Student: What surface does this minibinder cover on its target, the CdiI immunity protein domain-containing protein from Chryseobacterium?

The target sequence is: MSFEKDFPRLVQFFGAYFPDADFEDLTDEEIVSEYVSKHKKYDNYQKIIQLIKDIEKLINNIDYYWEEVGDEANRYFENSQDALKWLNMIKKELEK

The starting binder, 89 residues long, is: QRYRRRFGEDQGRYQRQMEAIQSYFIRQGLLKKDDKAGLRLYRLIYQAYAEGAPKEEINDLIKEAKNLKGLNPELRKIFLDVLEKLKAQ

Predicted complex (target, then binder):
Amino acid sequence: MSFEKDFPRLVQFFGAYFPDADFEDLTDEEIVSEYVSKHKKYDNYQKIIQLIKDIEKLINNIDYYWEEVGDEANRYFENSQDALKWLNMIKKELEK
Amino acid sequence: QRYRRRFGEDQGRYQRQMEAIQSYFIRQGLLKKDDKAGLRLYRLIYQAYAEGAPKEEINDLIKEAKNLKGLNPELRKIFLDVLEKLKAQ
């Protein structure tokens, strides 16, 4: 089972954007908010829509992928429920 | 915030690559740890590389790379070369 094969856009998103939380001292919510603002600025709403769809698919399968989600985002989750809460926060921010 | 990992844990491929390149630039003296503007420009370019970017975004990054004061000239050339390759895609 390969998380990168199943969710390539999420792997790109997790790895490219969440390091800014560490470097800029931003919360994960602020990282997602900046992602949304950038893609709205460049009229790139399809990236946001597709990411929401990918997250919905991942949530439906989180028991299988939650450790790889943590690896790709460099985040610690105690269990799949922890990862689910984190993903729901991201989805909520993307939908604003 | 409360989900952050400790240093030394396994990371995903993109985060490892981003940090390795950033560390290389710092070790070579091309980028300083306290150069917030240079570090942010690097990360914005890396984000465009990792997920793709529309040409308008790439053009804005080219403008910033040309105009950022204090950027090491060799690093500026590297940023512009990468951005022009991304624009050609």

Tutor: It covers a mostly helical surface, where the target's acidic Asp20, Glu24 and Asp71 mix with nonpolar Ala16 and Pro19, aromatic Tyr17, Phe23 and Tyr42, and basic Lys38. All structures and effects on binding here are a prediction model's presumably reasonable guesses, not measurements.

Student: Each variant mutates the binder and is compared with the parent, the best design so far. In which direction does Leu39His push binding?

Tutor: Upward, by prediction, so this variant becomes the parent. Leu39, in helix 2, has no steady target contact, whereas histidine rests against target Phe23. Binder Gln47 also switches a hydrogen bond from target Asp20 to Lys38, so the ring contact need not be the cause.

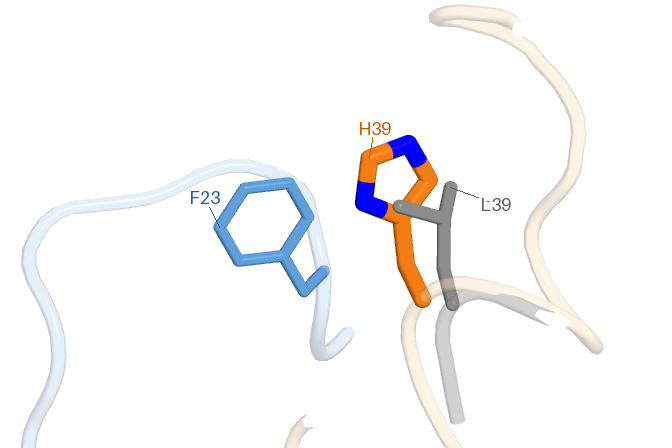
Leu39His beside target Phe23, with the old side chain gray, the new one orange and the target's residues blue. Dashes in these pictures mark polar contacts in a single prediction; a bond that most other predictions lack is treated as absent in the text.

Student: Is Glu19Asp likely to hurt the interaction?

Tutor: No, predicted binding stays about the same, and the parent stands. Either acid at this helix 1 position lies near target Asp20, so shortening the side chain leaves like charges together.

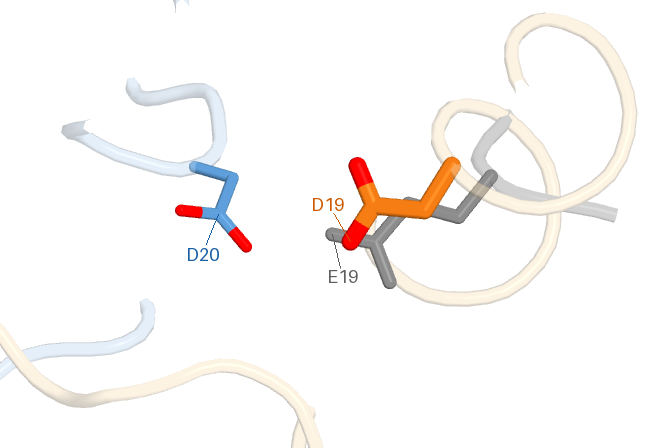
Glu19Asp with target Asp20.

Student: Does Glu51Asn improve binding, or is it a liability?

Tutor: It's a large predicted liability. Glu51, in helix 2, lies against target Tyr17, hydrogen-bonds to Tyr17 and His39, and forms a salt bridge with Lys38. Asparagine keeps only a backbone hydrogen bond to target Lys47, probably because it lacks the reach and charge for the rest.

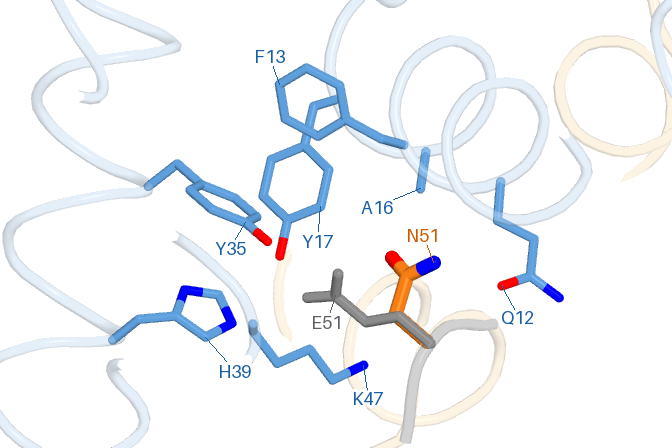
Glu51Asn with target residues including Tyr17, His39 and Lys47.

Student: Is the Glu51Ile variant a stronger binder?

Tutor: No, it's predicted to be far weaker, and it cannot be placed reliably on the target. Isoleucine's hydrocarbon side chain cannot replace glutamate's polar bonds to target Tyr17, Lys38 and His39, which plausibly explains the loss.

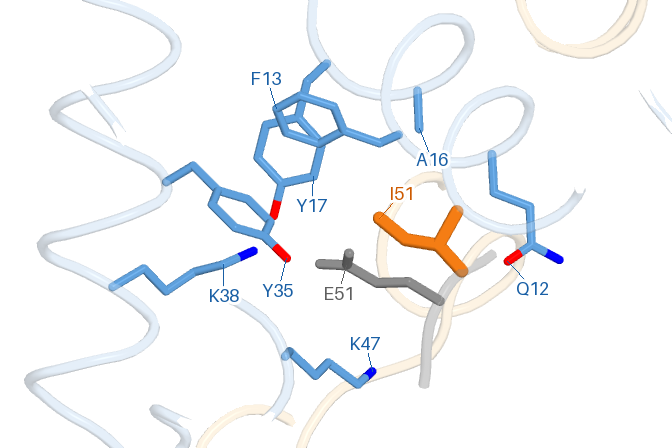
Glu51Ile with target residues including Tyr17, Tyr35 and Lys38.

Student: Which way does Tyr3Met push binding?

Tutor: Nowhere; predicted binding stays put, and so does the parent. In the binder's opening loop, Tyr3 leans on target Tyr76, while methionine makes a backbone-to-backbone hydrogen bond with that residue. The exchange appears roughly even.

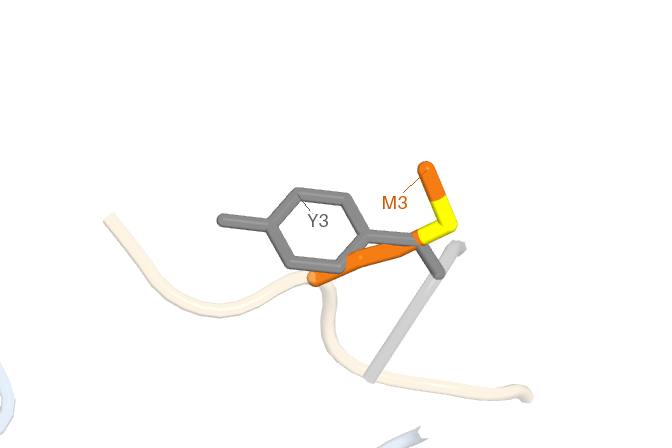
Tyr3Met, with the old binder laid onto the new pose and no target residue near enough to draw.

Student: Would Gly52Tyr hurt the interaction?

Tutor: Yes, it's expected to. This loop glycine just brushes target Lys47, and tyrosine finds no lasting partner. Despite some gains elsewhere, binder Gln47 and Glu51 lose their bonds to target Lys38, and binder His39 leaves target Phe23. Glycine may allow a turn that positions its neighbours.

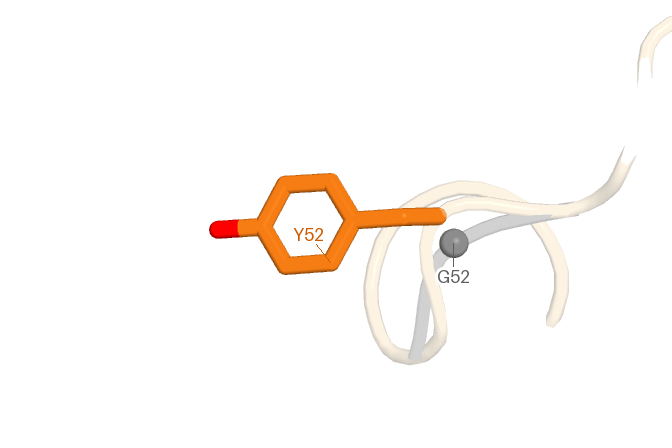
Gly52Tyr, with no target residue near enough to draw.

Student: Is His39Tyr an improvement or a liability?

Tutor: Neither; it's modelled as neutral, so histidine stays. Tyrosine gives up the contact with target Phe23, while the opening loop gains contacts, including a salt bridge from binder Arg5 to target Asp71. Those may compensate, or touching Phe23 from here may matter little.

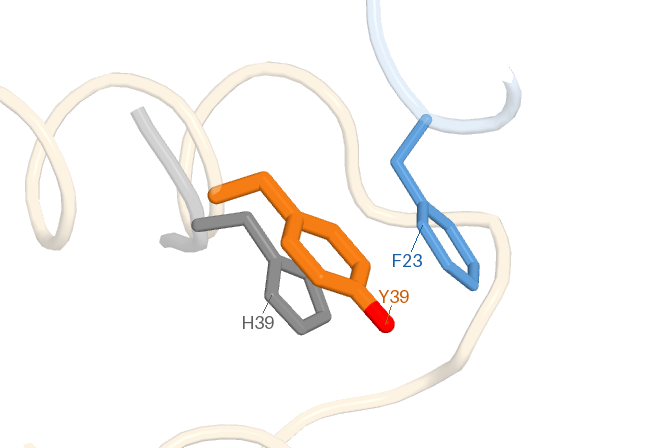
His39Tyr with target Phe23.

Student: Does Glu51Leu make a stronger binder?

Tutor: No, a far weaker one by prediction, with no dependable bound arrangement. Leucine, like isoleucine and asparagine, removes the carboxylate that engages target Tyr17 and Lys38. Neither nonpolar bulk nor a short amide seems able to stand in for it.

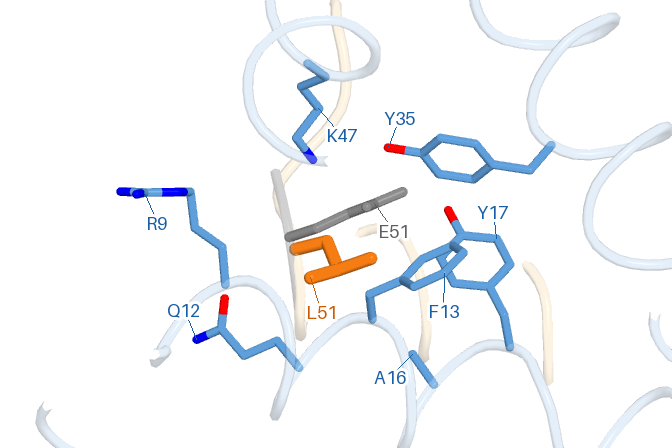
Glu51Leu with target residues including Tyr17, Tyr35 and Lys47.

Student: In which direction does Ala50Val move binding?

Tutor: Upward in the predictions, making this the new parent. Ala50, in helix 2, hydrogen-bonds through its backbone to target Gln12. Valine keeps that bond and nestles against target Gln12 and Ala16, suggesting that its extra methyl groups fill spare room. The opening loop also gains contacts, though binder Glu51 loses its hydrogen bond to target His39.

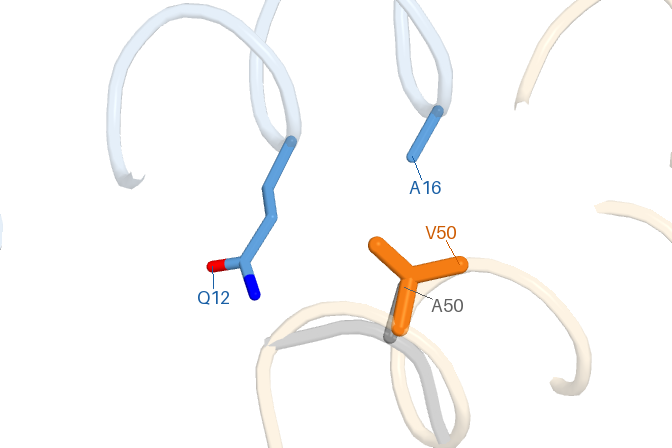
Ala50Val with target Gln12 and Ala16.

Student: Is Phe7Tyr likely to harm the interaction?

Tutor: No, it's expected to stay about the same, and the parent is kept. Phe7, in the opening loop, lies against target Asp20 and Asp22, whereas tyrosine holds no steady contact. That packing may be worth little, or a new salt bridge from binder Asp60 to target Lys41 may offset its loss.

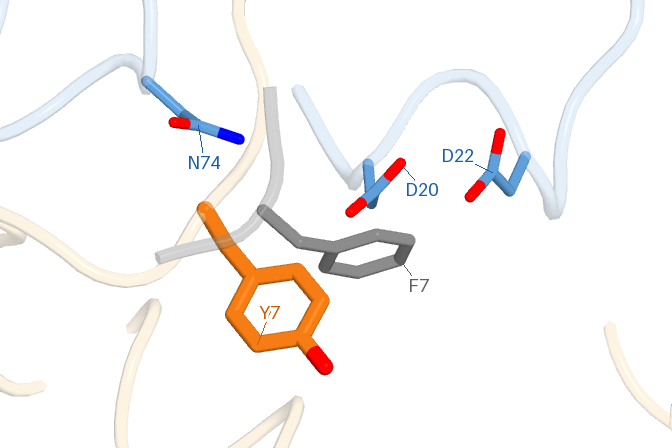
Phe7Tyr with target Asp20, Asp22 and Asn74.

Student: Does Glu57Asp help binding, or is it a liability?

Tutor: It's a severe liability in the model, leaving no trustworthy placement on the target. Glu57, in helix 3, rests against target Lys38 and Tyr42 and forms a salt bridge with that lysine. Aspartate keeps the charge but is a methylene shorter, so reach probably matters here.

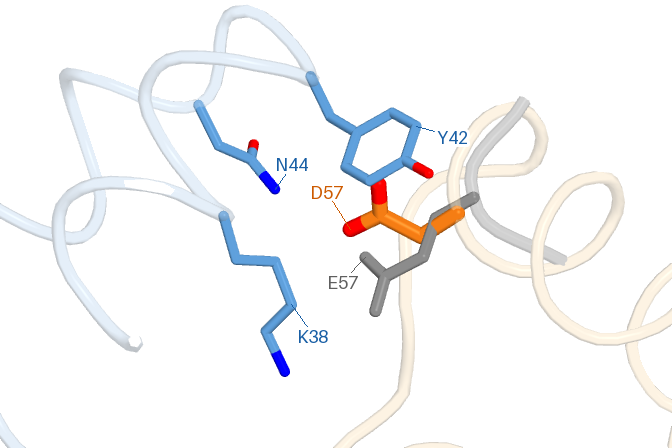
Glu57Asp laid onto the earlier design's pose, with target Lys38, Tyr42 and Asn44.

Student: Is the Gln15Ser variant a stronger binder?

Tutor: Yes, it's predicted to be stronger, and it takes over as parent. Gln15, in helix 1, presses on target Asn74, while serine only grazes target Gly15, Pro19, Asp71, Glu72 and Asn74. Binder Met18 gains contact with target Ala16, although the opening loop sheds some contacts. A smaller side chain may let the helix settle better.

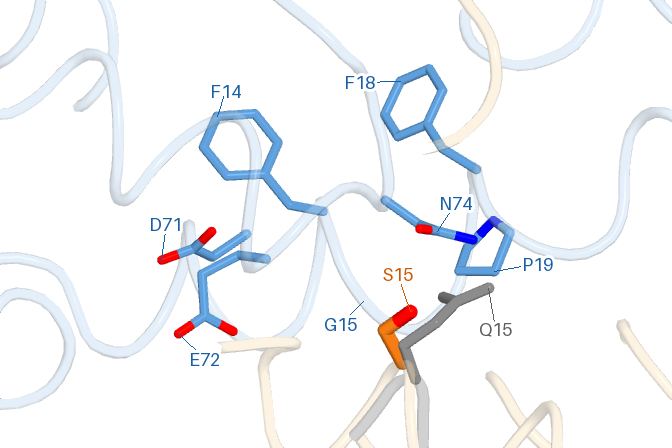
Gln15Ser with target residues including Gly15, Pro19 and Asn74.

Student: On this parent, which way does Glu19Asp push binding?

Tutor: Nowhere much, as computed, so glutamate stays. Glu19 now hydrogen-bonds to target Asn74, and aspartate loses that bond while sitting near the like charge of target Asp20. Binder Gln11 and Ser15 pick up hydrogen bonds to the same asparagine, which may balance things.

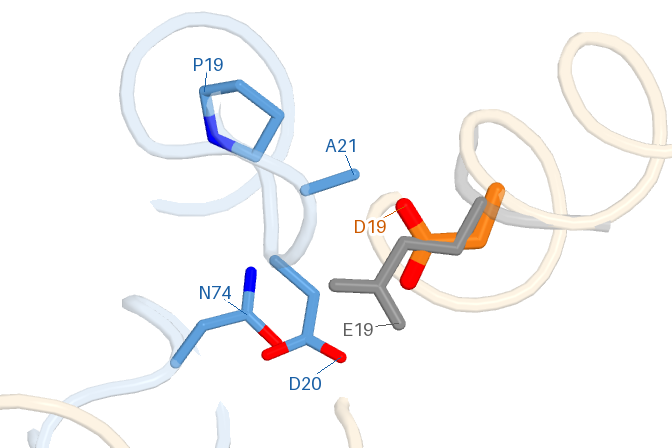
Glu19Asp with target Pro19, Asp20, Ala21 and Asn74.

Student: Should I expect Arg43Ile to hurt the interaction?

Tutor: Yes, predicted binding weakens. From helix 2, Arg43 lies along target Glu24 and forms salt bridges with Glu24 and Glu34. Isoleucine has no stable contact there, and binder Met18 and Tyr46 come away from target Ala16. This acidic patch seems to suit a long, positive side chain.

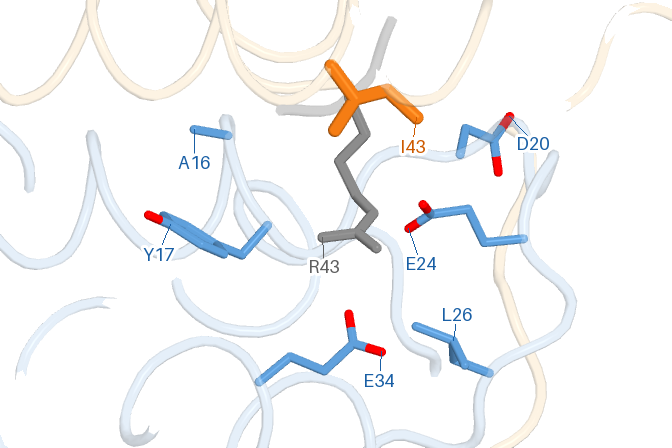
Arg43Ile with target residues including Asp20, Glu24 and Glu34.

Student: Does Arg13Glu improve binding, or is it a liability?

Tutor: It's a predicted liability. Arg13, in helix 1, forms a salt bridge with target Glu4, while glutamate merely skims target Glu72. Reversing the charge beside acidic residues is the likely cost, and binder Arg5 also loses its salt bridge with target Asp71.

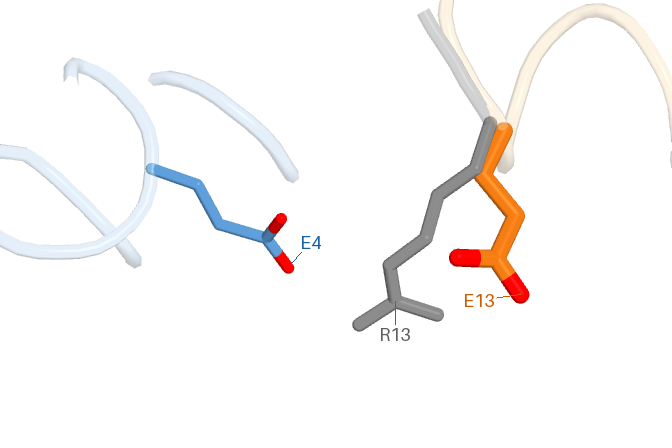
Arg13Glu with target Glu4.

Student: Does the Arg43Asn variant bind more strongly?

Tutor: No, it's modelled as weaker. Asparagine hydrogen-bonds to target Glu24, but arginine's salt bridges to Glu24 and Glu34 are gone. Together with the isoleucine result, this suggests that the position needs charge or length, and that polarity alone is insufficient.

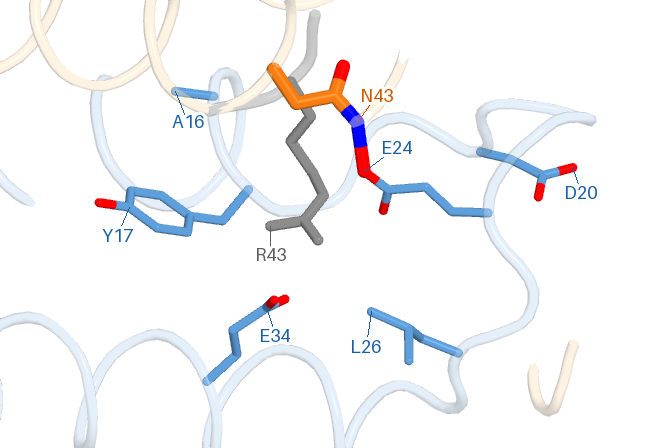
Arg43Asn with target residues including Glu24, Leu26 and Glu34.

Student: Where does Tyr3Met push binding on the current parent?

Tutor: Predicted binding again stays put, and tyrosine remains. Here Tyr3 touches target Arg75 and bonds to it through the binder's backbone. Methionine drops that hydrogen bond but lies against target Arg75, Phe77 and Trp86. The loop appears to have alternative arrangements of similar worth.

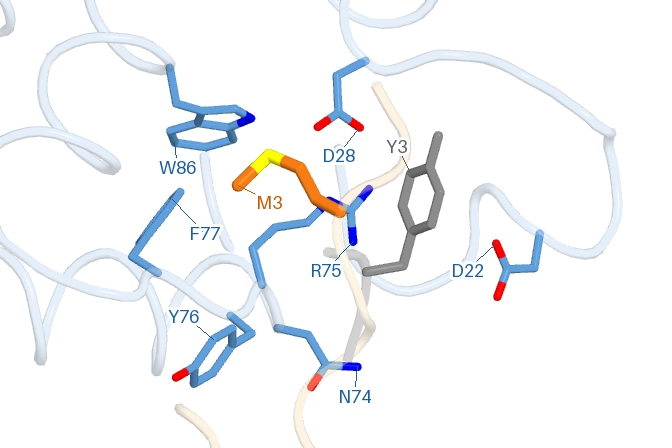
Tyr3Met with target residues including Arg75, Phe77 and Trp86.

Student: Is Arg40Val likely to hurt the interaction?

Tutor: Yes, the predicted loss is large. Arg40, in helix 2, rests against target Glu24, whereas valine has no steady partner. The binder shifts, making some new contacts but losing those from its Tyr3, Arg5 and Tyr14 to target Arg75, Asp71 and Gly15, respectively. The local contact alone hardly explains so much; the lost charge or valine's poor fit in helices may contribute.

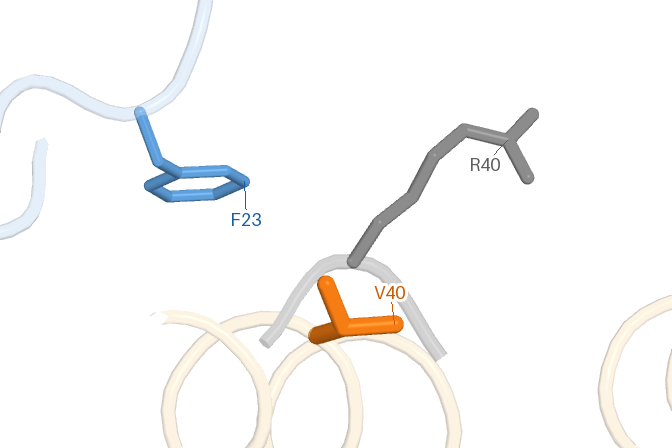
Arg40Val, with the old binder laid onto the new pose and target Phe23 drawn.

Student: Which design comes out best overall?

Tutor: The one carrying Gln15Ser + Leu39His + Ala50Val. It is predicted to bind far better than the starting design, and its interface is modelled with confidence.

Its sequence is: QRYRRRFGEDQGRYSRQMEAIQSYFIRQGLLKKDDKAGHRLYRLIYQAYVEGAPKEEINDLIKEAKNLKGLNPELRKIFLDVLEKLKAQ

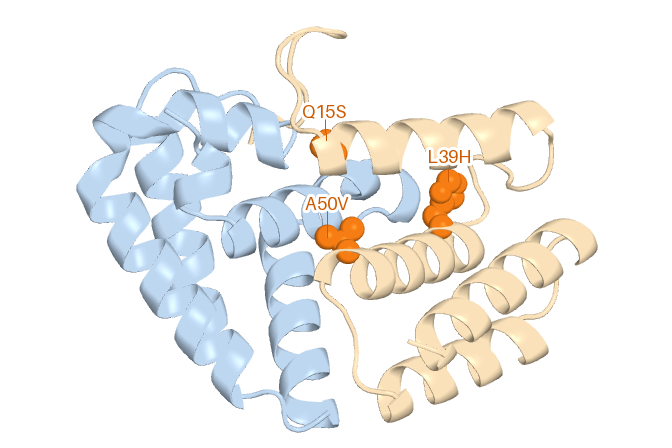
The whole final complex, with the target pale blue, the binder pale orange and the side chains of Gln15Ser + Leu39His + Ala50Val as orange spheres.

Student: So what does this target want from a binder?

Tutor: The predictions favor long, charged side chains matched to the local surface. Binder positions 51 and 57 want glutamate, both reaching target Lys38 while lying against target Tyr17 and Tyr42, respectively. Arginine is favored at binder positions 40 and 43, by target Glu24, and at 13, opposite target Glu4.

Fit counts too. The predictions favor a small serine at binder position 15, valine at 50 against target Gln12 and Ala16, and histidine over leucine at 39, where tyrosine does about as well as histidine. Binder positions 3, 7 and 19 tolerate the replacements tried.

The largest predicted losses come from removing the acid at binder position 51, shortening it at 57 and putting valine at 40. The predictions also argue against neutralizing position 43, reversing the charge at 13 and replacing the loop glycine at 52 with bulky tyrosine.